The target was the outer-membrane lipoprotein carrier protein from Acetobacter.

Target sequence: MVWSGMLSLAGCAGTKKPSDAGRQVQINRVEQYLRTVHLNAVPFTQLWPDGATGMGQLTYSPGYLYLFYQDPPGTELKARGLHAVYKDGQNGSETSMGLAHNPLGLLMGNPIVLSGAVMVTDVRQQPGVLQISLARAANPSQGLVTLTFADSNNTLSLSDIHVTDERRRTLEVHLLQQG

Starting minibinder: MDERLRRLLERFRAILDKNGIPLDEEDFAYYRRRIARMSDRQFRAFLRMLALFRPSFREAFEERRRQRRRQA

Predicted structure:
């Protein structure tokens, strides 16, 4: 039982899928994490689909996401619920936009619920690592959000956010968290 | 219009076309002014955001046009 989600008995899979009961336990842990976490200006590095890099600070709490970029300078994305404002320059030039058809919207529930409108498409585990993939149940092909957690002493810490669009292009955000 | 700005606007039009995002003349003039003030880095990030968040930007541009019609 202790190895049902952590060991490969079939040989070539690499990562392990938990049992059905173990899968739901991990979904519940992630749901609780996202409902209670307060990430405040956490440093991140970012890899764009074309290989370009970026960096900044990420703030996240239930219903709120703020990406402040040091590189490229003057760039910000601030979201509350399914409404976001993108800033592309220093002179206050902003674009208001919706996230209802964007994979980032999957993280914007308050409370977030990882069932119903949000579909969990994959749960994977390795020692010390939990990974979960989310899609919009009504249209899973619109894209994915994949969250990777460090999992130590039954405590989750978000380490990576990957956003994959409908064209299979992936934005990778790596959080530089301690502890 | 200088050569740098002309080149940036050609790339902007190409990305709009590739992503099916129509802009009318007034919106294009607005973005021409915004693009003129961007560094090359900011411009490339803007295009990356536009491509990655295509549905969100399309809806945003449509809403801007609707708001202008109501105020005209």
């Amino acid at each position: 039982m202790v190895w049902s989600g952590m060991l490969s008995l079939a040989g070539c899979a690499g990562t392990k899928k938990p049992s059905d009961a173990g899968r739901q336990v991990q979904i519940n842990r992630v749901e609780q994490y996202l409902r209670t976490v307060h990430l405040n200006a956490v440093p991140f590095t970012q890899l764009w689909p074309d290989g370009a890099t970026g960096m900044g600070q990420l703030t996240y709490s239930p219903g709120y996401l703020y990406l402040f970029y040091q590189d490229p300078p003057g760039t910000e994305l601030k979201a509350r619920g399914l409404h976001a404002v993108y800033k592309d320059g220093q002179n206050g030039s902003e674009t208001s936009m919706g996230l209802a058809h964007n994979p980032l919207g999957l993280l914007m529930g308050n409370p977030i619920v990882l069932s119903g409108a949000v579909m969990v498409t994959d749960v994977r585990q390795q020692p010390g690592v939990l990974q979960i993939s989310l899609a919009r149940a009504a249209n899973p092909s619109q894209g994915l959000v994949t969250l990777t957690f460090a999992d130590s002493n039954n405590t989750l810490s978000l380490s990576d956010i990957h956003v994959t669009d409908e064209r299979r292009r992936t934005l990778e955000v790596h959080l530089l968290q301690q502890g | 219009m200088d050569e740098r700005l002309r080149r940036l606007l050609e790339r902007f039009r190409a990305i709009l076309d590739k992503n099916g995002i129509p802009l009318d003349e007034e919106d294009f003039a607005y973005y021409r002014r915004r693009i003129a003030r961007m560094s090359d880095r900011q411009f490339r990030a803007f295009l990356r955001m536009l491509a990655l968040f295509r549905p969100s930007f399309r809806e945003a541009f449509e809403e801007r046009r609707r708001q202008r019609r109501r105020q005209a």

All structures and binding effects here were computed, and only experiments could confirm them.

Trial 1 was L52N, in the binder's third helix, where Leu52 rested against target Asp165 and Leu171. For predicted binding, the swap was very harmful, and the starting sequence remained the working design. Asn52 met target Trp48 and Pro49 instead, suggesting that a small polar amide could not fill leucine's hydrophobic role.

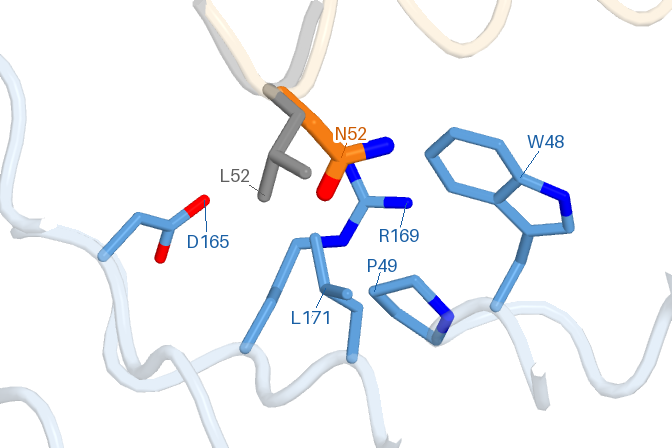
L52N near target Trp48, Pro49, Asp165 and Leu171, with the old side chain gray, the new one orange and target residues blue. Here and below, any dashes link polar atoms that lie close in one sampled model; the text goes by what most predictions agree on, which may be fewer bonds.

Trial 2 was F46L/F57W. Binder Phe46 grazed target Tyr86 and Asp88, while Phe57 lay against target Tyr86, Thr95 and Met97. Per the model, the pair probably boosted affinity, and it entered the working design. Both positions kept their partners, and binder Leu52, Arg54 and Glu59 gained contacts with target Trp48, Arg167 and His101, respectively. The larger indole may have covered its patch better, though neither swap was tested alone.

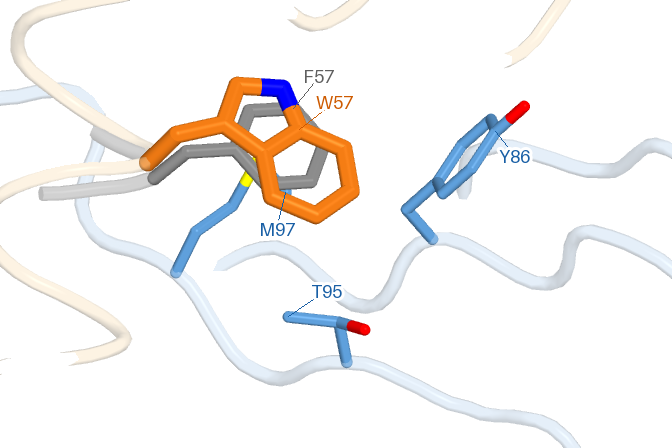
F57W beside target Tyr86, Thr95 and Met97.

Trial 3, Y30F/L52V, changed binder Tyr30, which brushed target Glu94, and Leu52, now against target Trp48, Asp165 and Leu171. Put simply, this binder was predicted to stick far less tightly, and it was dropped. Phe30 had no lasting contact, and Val52 touched only target Trp48 and Pro49, perhaps being too short to reach Leu171.

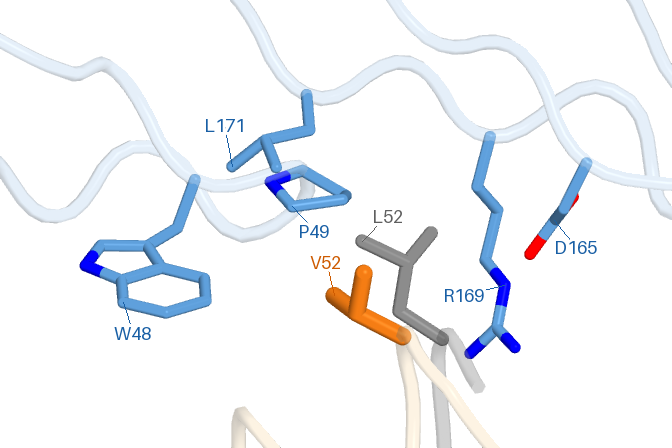
L52V among target Trp48, Pro49, Asp165 and Leu171.

Trial 4, R48L/L52S, replaced that same leucine and binder Arg48, which touched target Trp48 and Ala52 and formed a salt bridge with Asp50. The working design remained much the better predicted binder. The variant could not be placed reliably, plausibly because a charge pair and a hydrophobic anchor were removed together.

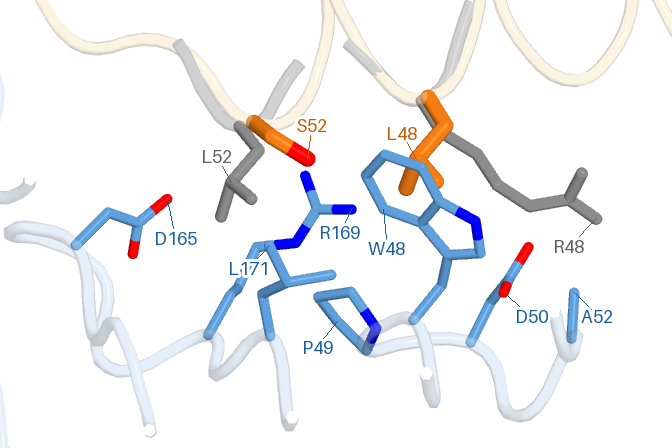
R48L/L52S laid onto the earlier pose, near target Trp48, Asp50 and Leu171.

Trial 5 was L46I/W57R. Binder Leu46 skimmed target Tyr86 and Asp88, and Trp57 covered target Tyr86, Thr95 and Met97. For modelled binding, the pair was severely harmful and was discarded. No dependable complex emerged; charged arginine was probably a poor substitute for an aromatic ring on this patch.

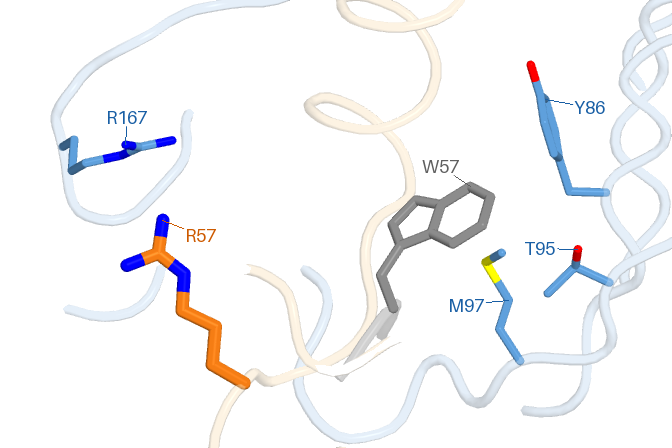
W57R laid onto the earlier pose, near target Tyr86, Thr95 and Met97.

Trial 6, Y30R/R41K, changed binder Tyr30, in glancing contact with target Glu94, and Arg41, salt-bridged to target Asp71. Per the model, affinity probably stayed about the same, so the working design stood. Arg30 found no steady partner, and Lys41 kept the bridge, suggesting that either positive side chain served.

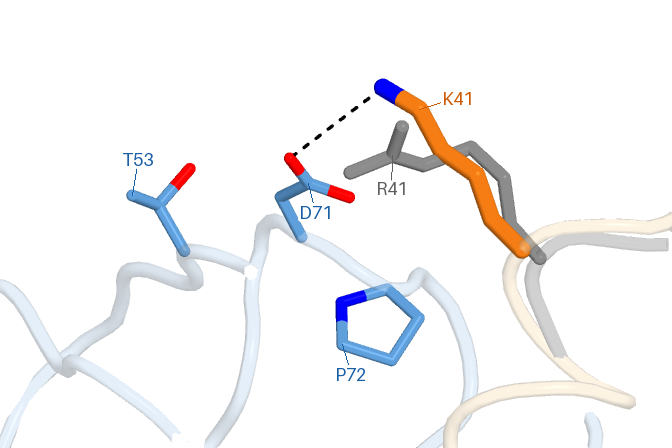
R41K beside target Asp71 and Pro72.

Trial 7 was L52K/A60M. Binder Leu52 sat against target Trp48, Asp165 and Leu171, and Ala60 against target Met97. The variant was expected to stick far less tightly and was set aside. Its placement was uncertain, leaving a charge in leucine's niche and crowding at target Met97 as possible causes.

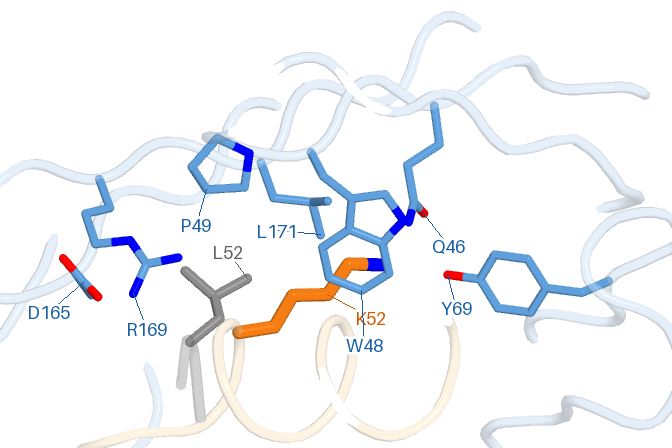
L52K laid onto the earlier pose, near target Trp48, Asp165 and Leu171.

Trial 8, R37Y/E59T, replaced binder Arg37, which scarcely reached target Asn91, and Glu59, hydrogen-bonded to target His101. The working design stayed far ahead in predicted binding. Neither new residue held a contact. Shorter, uncharged threonine may have been unable to reach the histidine, but the tyrosine's share of the loss was unknown.

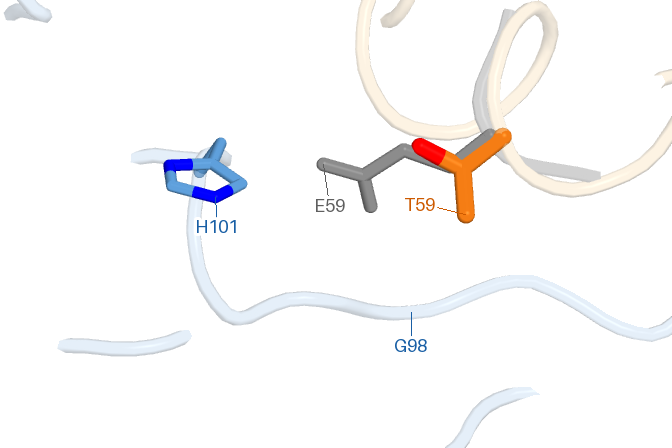
E59T near target Gly98 and His101.

Trial 9 was L52P/R54F. Binder Leu52 occupied its niche by target Leu171, while Arg54 paired with target Glu166 and lay against the like-charged Arg167. For computed binding, the swaps were very harmful, and neither was kept. No trustworthy pose resulted. Proline may have distorted the third helix, and phenylalanine could not form the salt bridge.

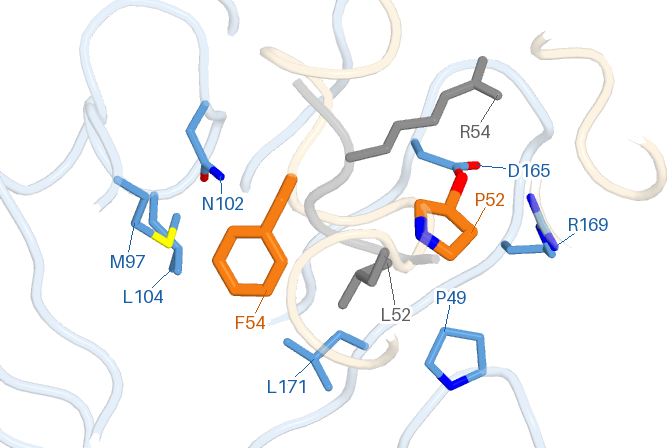
L52P/R54F with target Met97, Asp165, Arg169 and Leu171.

Trial 10 was A45F, in the binder's third helix, where Ala45 touched only target Pro72. Per the model, it probably raised affinity, and it joined the working design. Phe45 retained that contact and reached target Trp48, Tyr69, Thr75 and Tyr86. The ring apparently filled an aromatic-lined space that alanine's methyl group had left open.

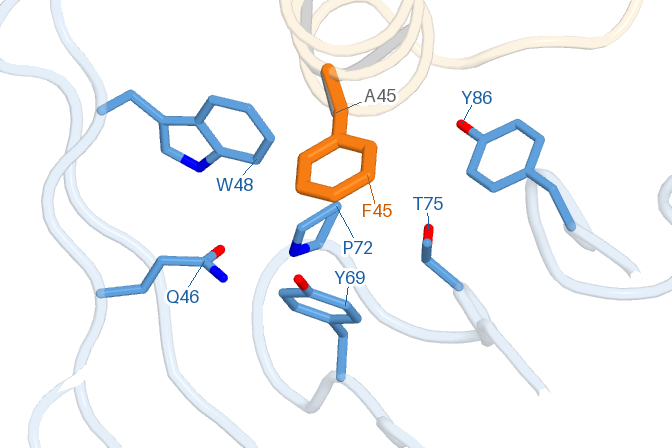
A45F among target Trp48, Tyr69, Pro72, Thr75 and Tyr86.

Trial 11 was Y30E/R41M. Binder Tyr30 brushed target Ser93 and Glu94, and Arg41 lay against target Asp71 in a salt bridge. Put simply, the variant was predicted to stick more tightly, and both swaps were carried forward. Glu30 had no steady partner, Met41 settled on target Pro72, and binder Arg34 moved a hydrogen bond from the backbone of target Ser93 to that of Glu94. Nonpolar contact with proline may have outweighed the lost bridge, though neither swap could be credited alone.

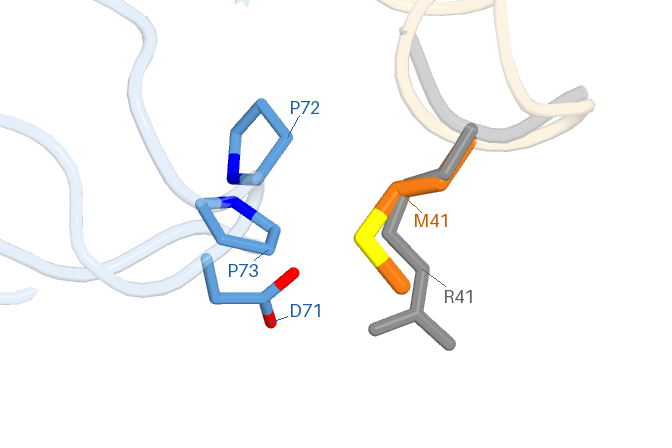
R41M beside target Asp71, Pro72 and Pro73.

Trial 12 was R13Q/L52F/P55N. Binder Arg13 had no stable contact, Leu52 touched target Trp48, Asp165, Arg169 and Leu171, and Pro55 grazed target His101. The working design was roughly matched in predicted binding and was retained. Gln13 stayed unengaged, Phe52 met target Pro49, Val163, Asp165 and Leu171, and Asn55 hydrogen-bonded to the backbone of target His101. Phenylalanine seemed a tolerable hydrophobic substitute, unless the asparagine masked a cost.

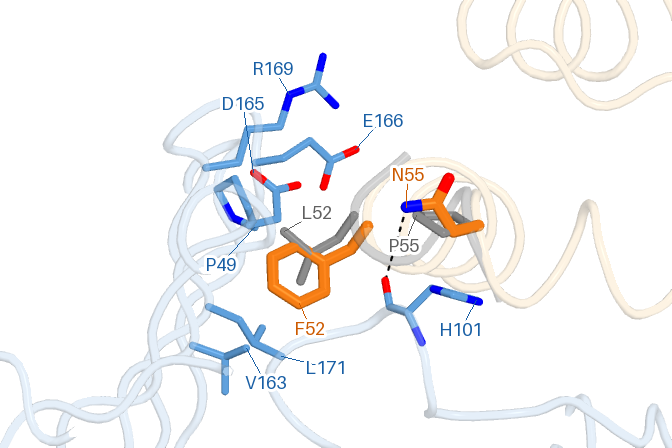
L52F/P55N with target His101, Val163, Asp165 and Leu171.

Trial 13 was Y31L, in the binder's second helix, where Tyr31 hydrogen-bonded to target Thr95. For predicted binding, this swap was highly damaging and was rejected. The complex could not be modelled with confidence. Leucine lacked both the hydroxyl and the ring, and either might have mattered.

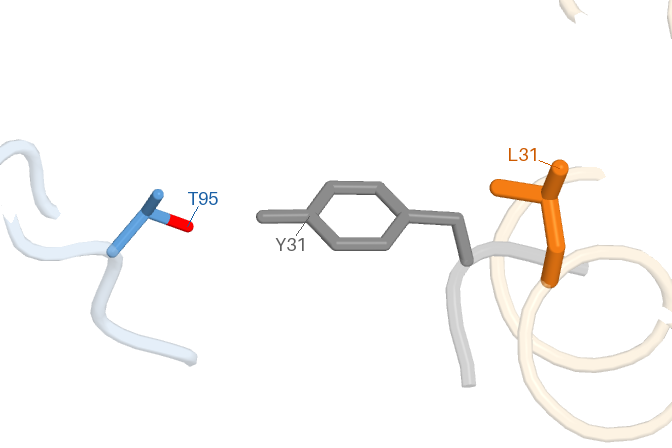
Y31L beside target Thr95.

Trial 14 was R34K/R48K. Binder Arg34 bridged to target Asp88, touched Ser93 and hydrogen-bonded to Thr95 and the Glu94 backbone; Arg48 engaged target Trp48, Asp50 and Ala52. Per the model, affinity probably fell sharply, and the pair was dropped. Lys34 kept only target Ser93, while Lys48 kept target Trp48 and the Asp50 bridge. With charge preserved, arginine's reach and branched hydrogen-bonding group were the likely losses.

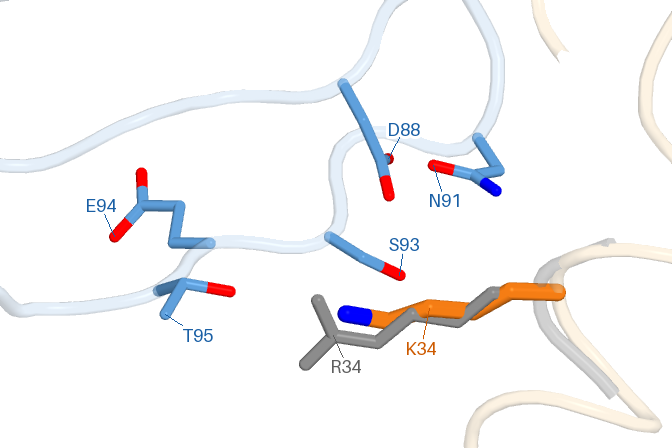
R34K near target Asp88, Ser93, Glu94 and Thr95.

Trial 15 was A51Q/L52W. Binder Ala51 hydrogen-bonded through its backbone to target Arg167, and Leu52 still met target Trp48, Asp165, Arg169 and Leu171. The variant was expected to stick less tightly and was not adopted. The Gln51 backbone bonded to target Arg169, and Trp52 added target Pro49, Val163, Thr164 and Thr170. However, binder Met49 lost target Trp48 and binder Ser56 lost target Asn102, so the added bulk may have displaced neighbours.

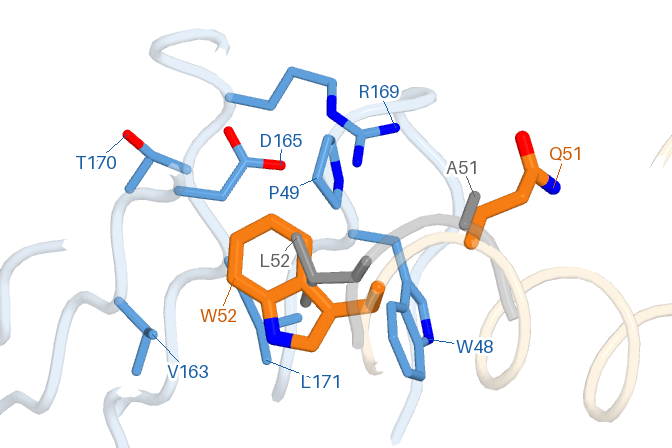
A51Q/L52W among target Trp48, Val163, Asp165, Arg169 and Leu171.

Trial 16 was M38L/L46F/P55N. Binder Met38, in a loop, leaned on target Asp88, while Leu46 and Pro55 just reached target Tyr86 and His101, respectively. The working design was outperformed in predicted binding, and this variant replaced it. Leu38 kept its partner, the restored Phe46 and Asn55 pressed more firmly on theirs, and binder Gln42 hydrogen-bonded to the backbone of target Pro73. Closer packing plausibly helped, but individual contributions were unresolved.

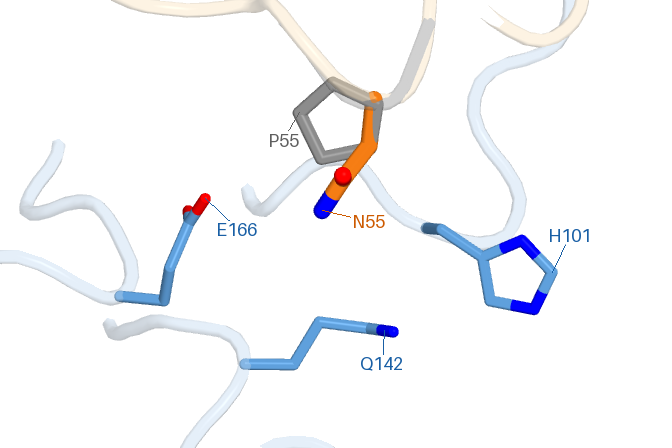
P55N near target His101, Gln142 and Glu166.

Trial 17 was S56F, in the binder's fourth helix, where Ser56 touched target Met97 and hydrogen-bonded to Asn102 and the Gly98 backbone. Per the model, affinity probably dropped steeply, so serine stayed. Phe56 met target Met97 and Leu99 without those bonds, suggesting that the site suited a small polar group.

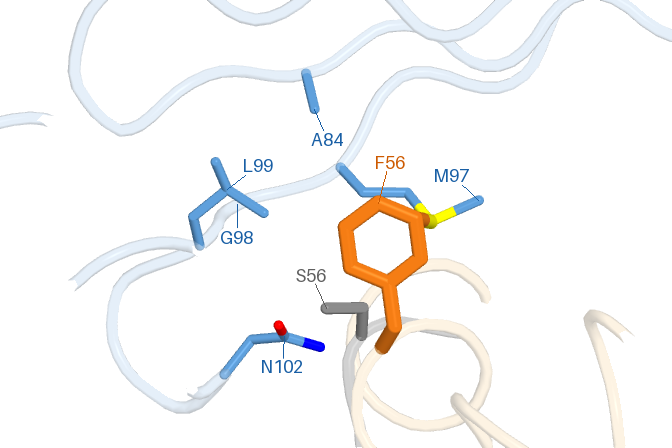
S56F among target Met97, Gly98, Leu99 and Asn102.

Trial 18 was L38Y/Q42R/M49I. Binder Leu38 touched target Asp88, Gln42 bonded to the backbone of target Pro73, and Met49 lay on target Trp48 and Tyr86. Put simply, the variant was predicted to stick far less tightly, and it was discarded. Tyr38 and Arg42 added hydrogen bonds around target Asp88 and Gln90, and Ile49 kept methionine's partners, but binder Phe45 and Phe46 both lost target Tyr86. The new polar contacts apparently could not repay the lost aromatic packing.

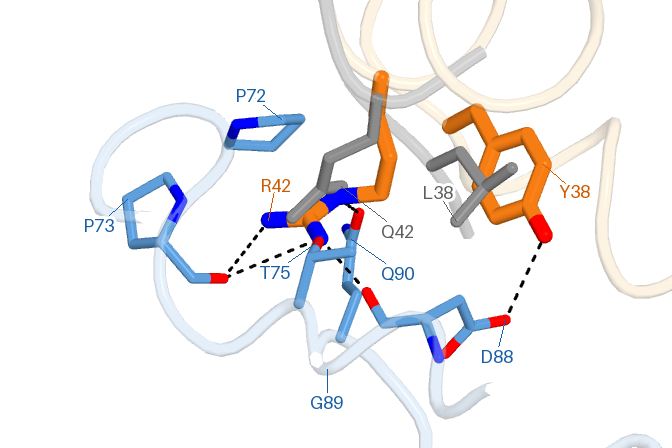
L38Y/Q42R near target Pro72, Pro73, Asp88 and Gln90.

The best design overall came from trial 16 and differed from the start by Y30E/M38L/R41M/A45F/P55N/F57W. It was predicted to bind far better than the start, with a confidently modelled interface.

Final sequence: MDERLRRLLERFRAILDKNGIPLDEEDFAEYRRRIARLSDMQFRFFLRMLALFRNSWREAFEERRRQRRRQA

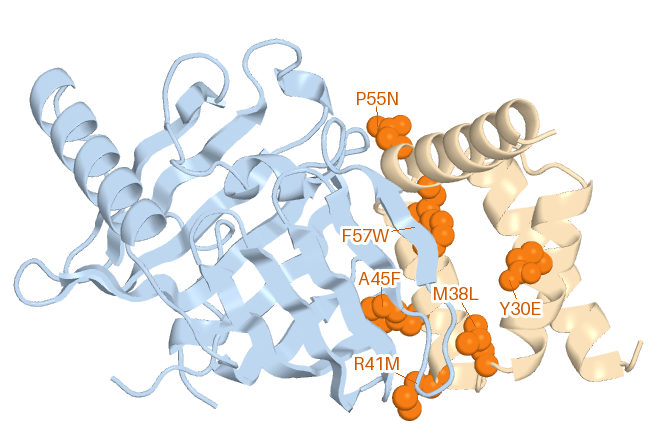
The final complex, with the target pale blue, the binder pale orange and side chains that differ from the start as orange spheres.

For this target, the predictions favored a hydrophobic third helix on the binder: Phe45 among target Trp48, Tyr69 and Tyr86, supported by binder Phe46 and Met49, with Leu52 reaching target Leu171. Phe45 was the only gain isolated by a single swap. In combinations, they also favored binder Trp57 over target Tyr86 and Met97, and nonpolar Met41 on target Pro72.

Around that core, they favored retaining the binder's polar links: Tyr31 and Arg34 to target Thr95, small Ser56 to target Gly98 and Asn102, and, less certainly, Arg48, Arg54 and Glu59 to target Asp50, Glu166 and His101, respectively. They disfavored leucine at binder position 31, a bulky ring at 56, and lysines at 34 and 48 together. Variants with small, polar, charged, helix-breaking or oversized residues at 52 also fared worse, mostly alongside other swaps. Extra contacts brought no predicted benefit where they cost the binder established packing against target Trp48 or Tyr86.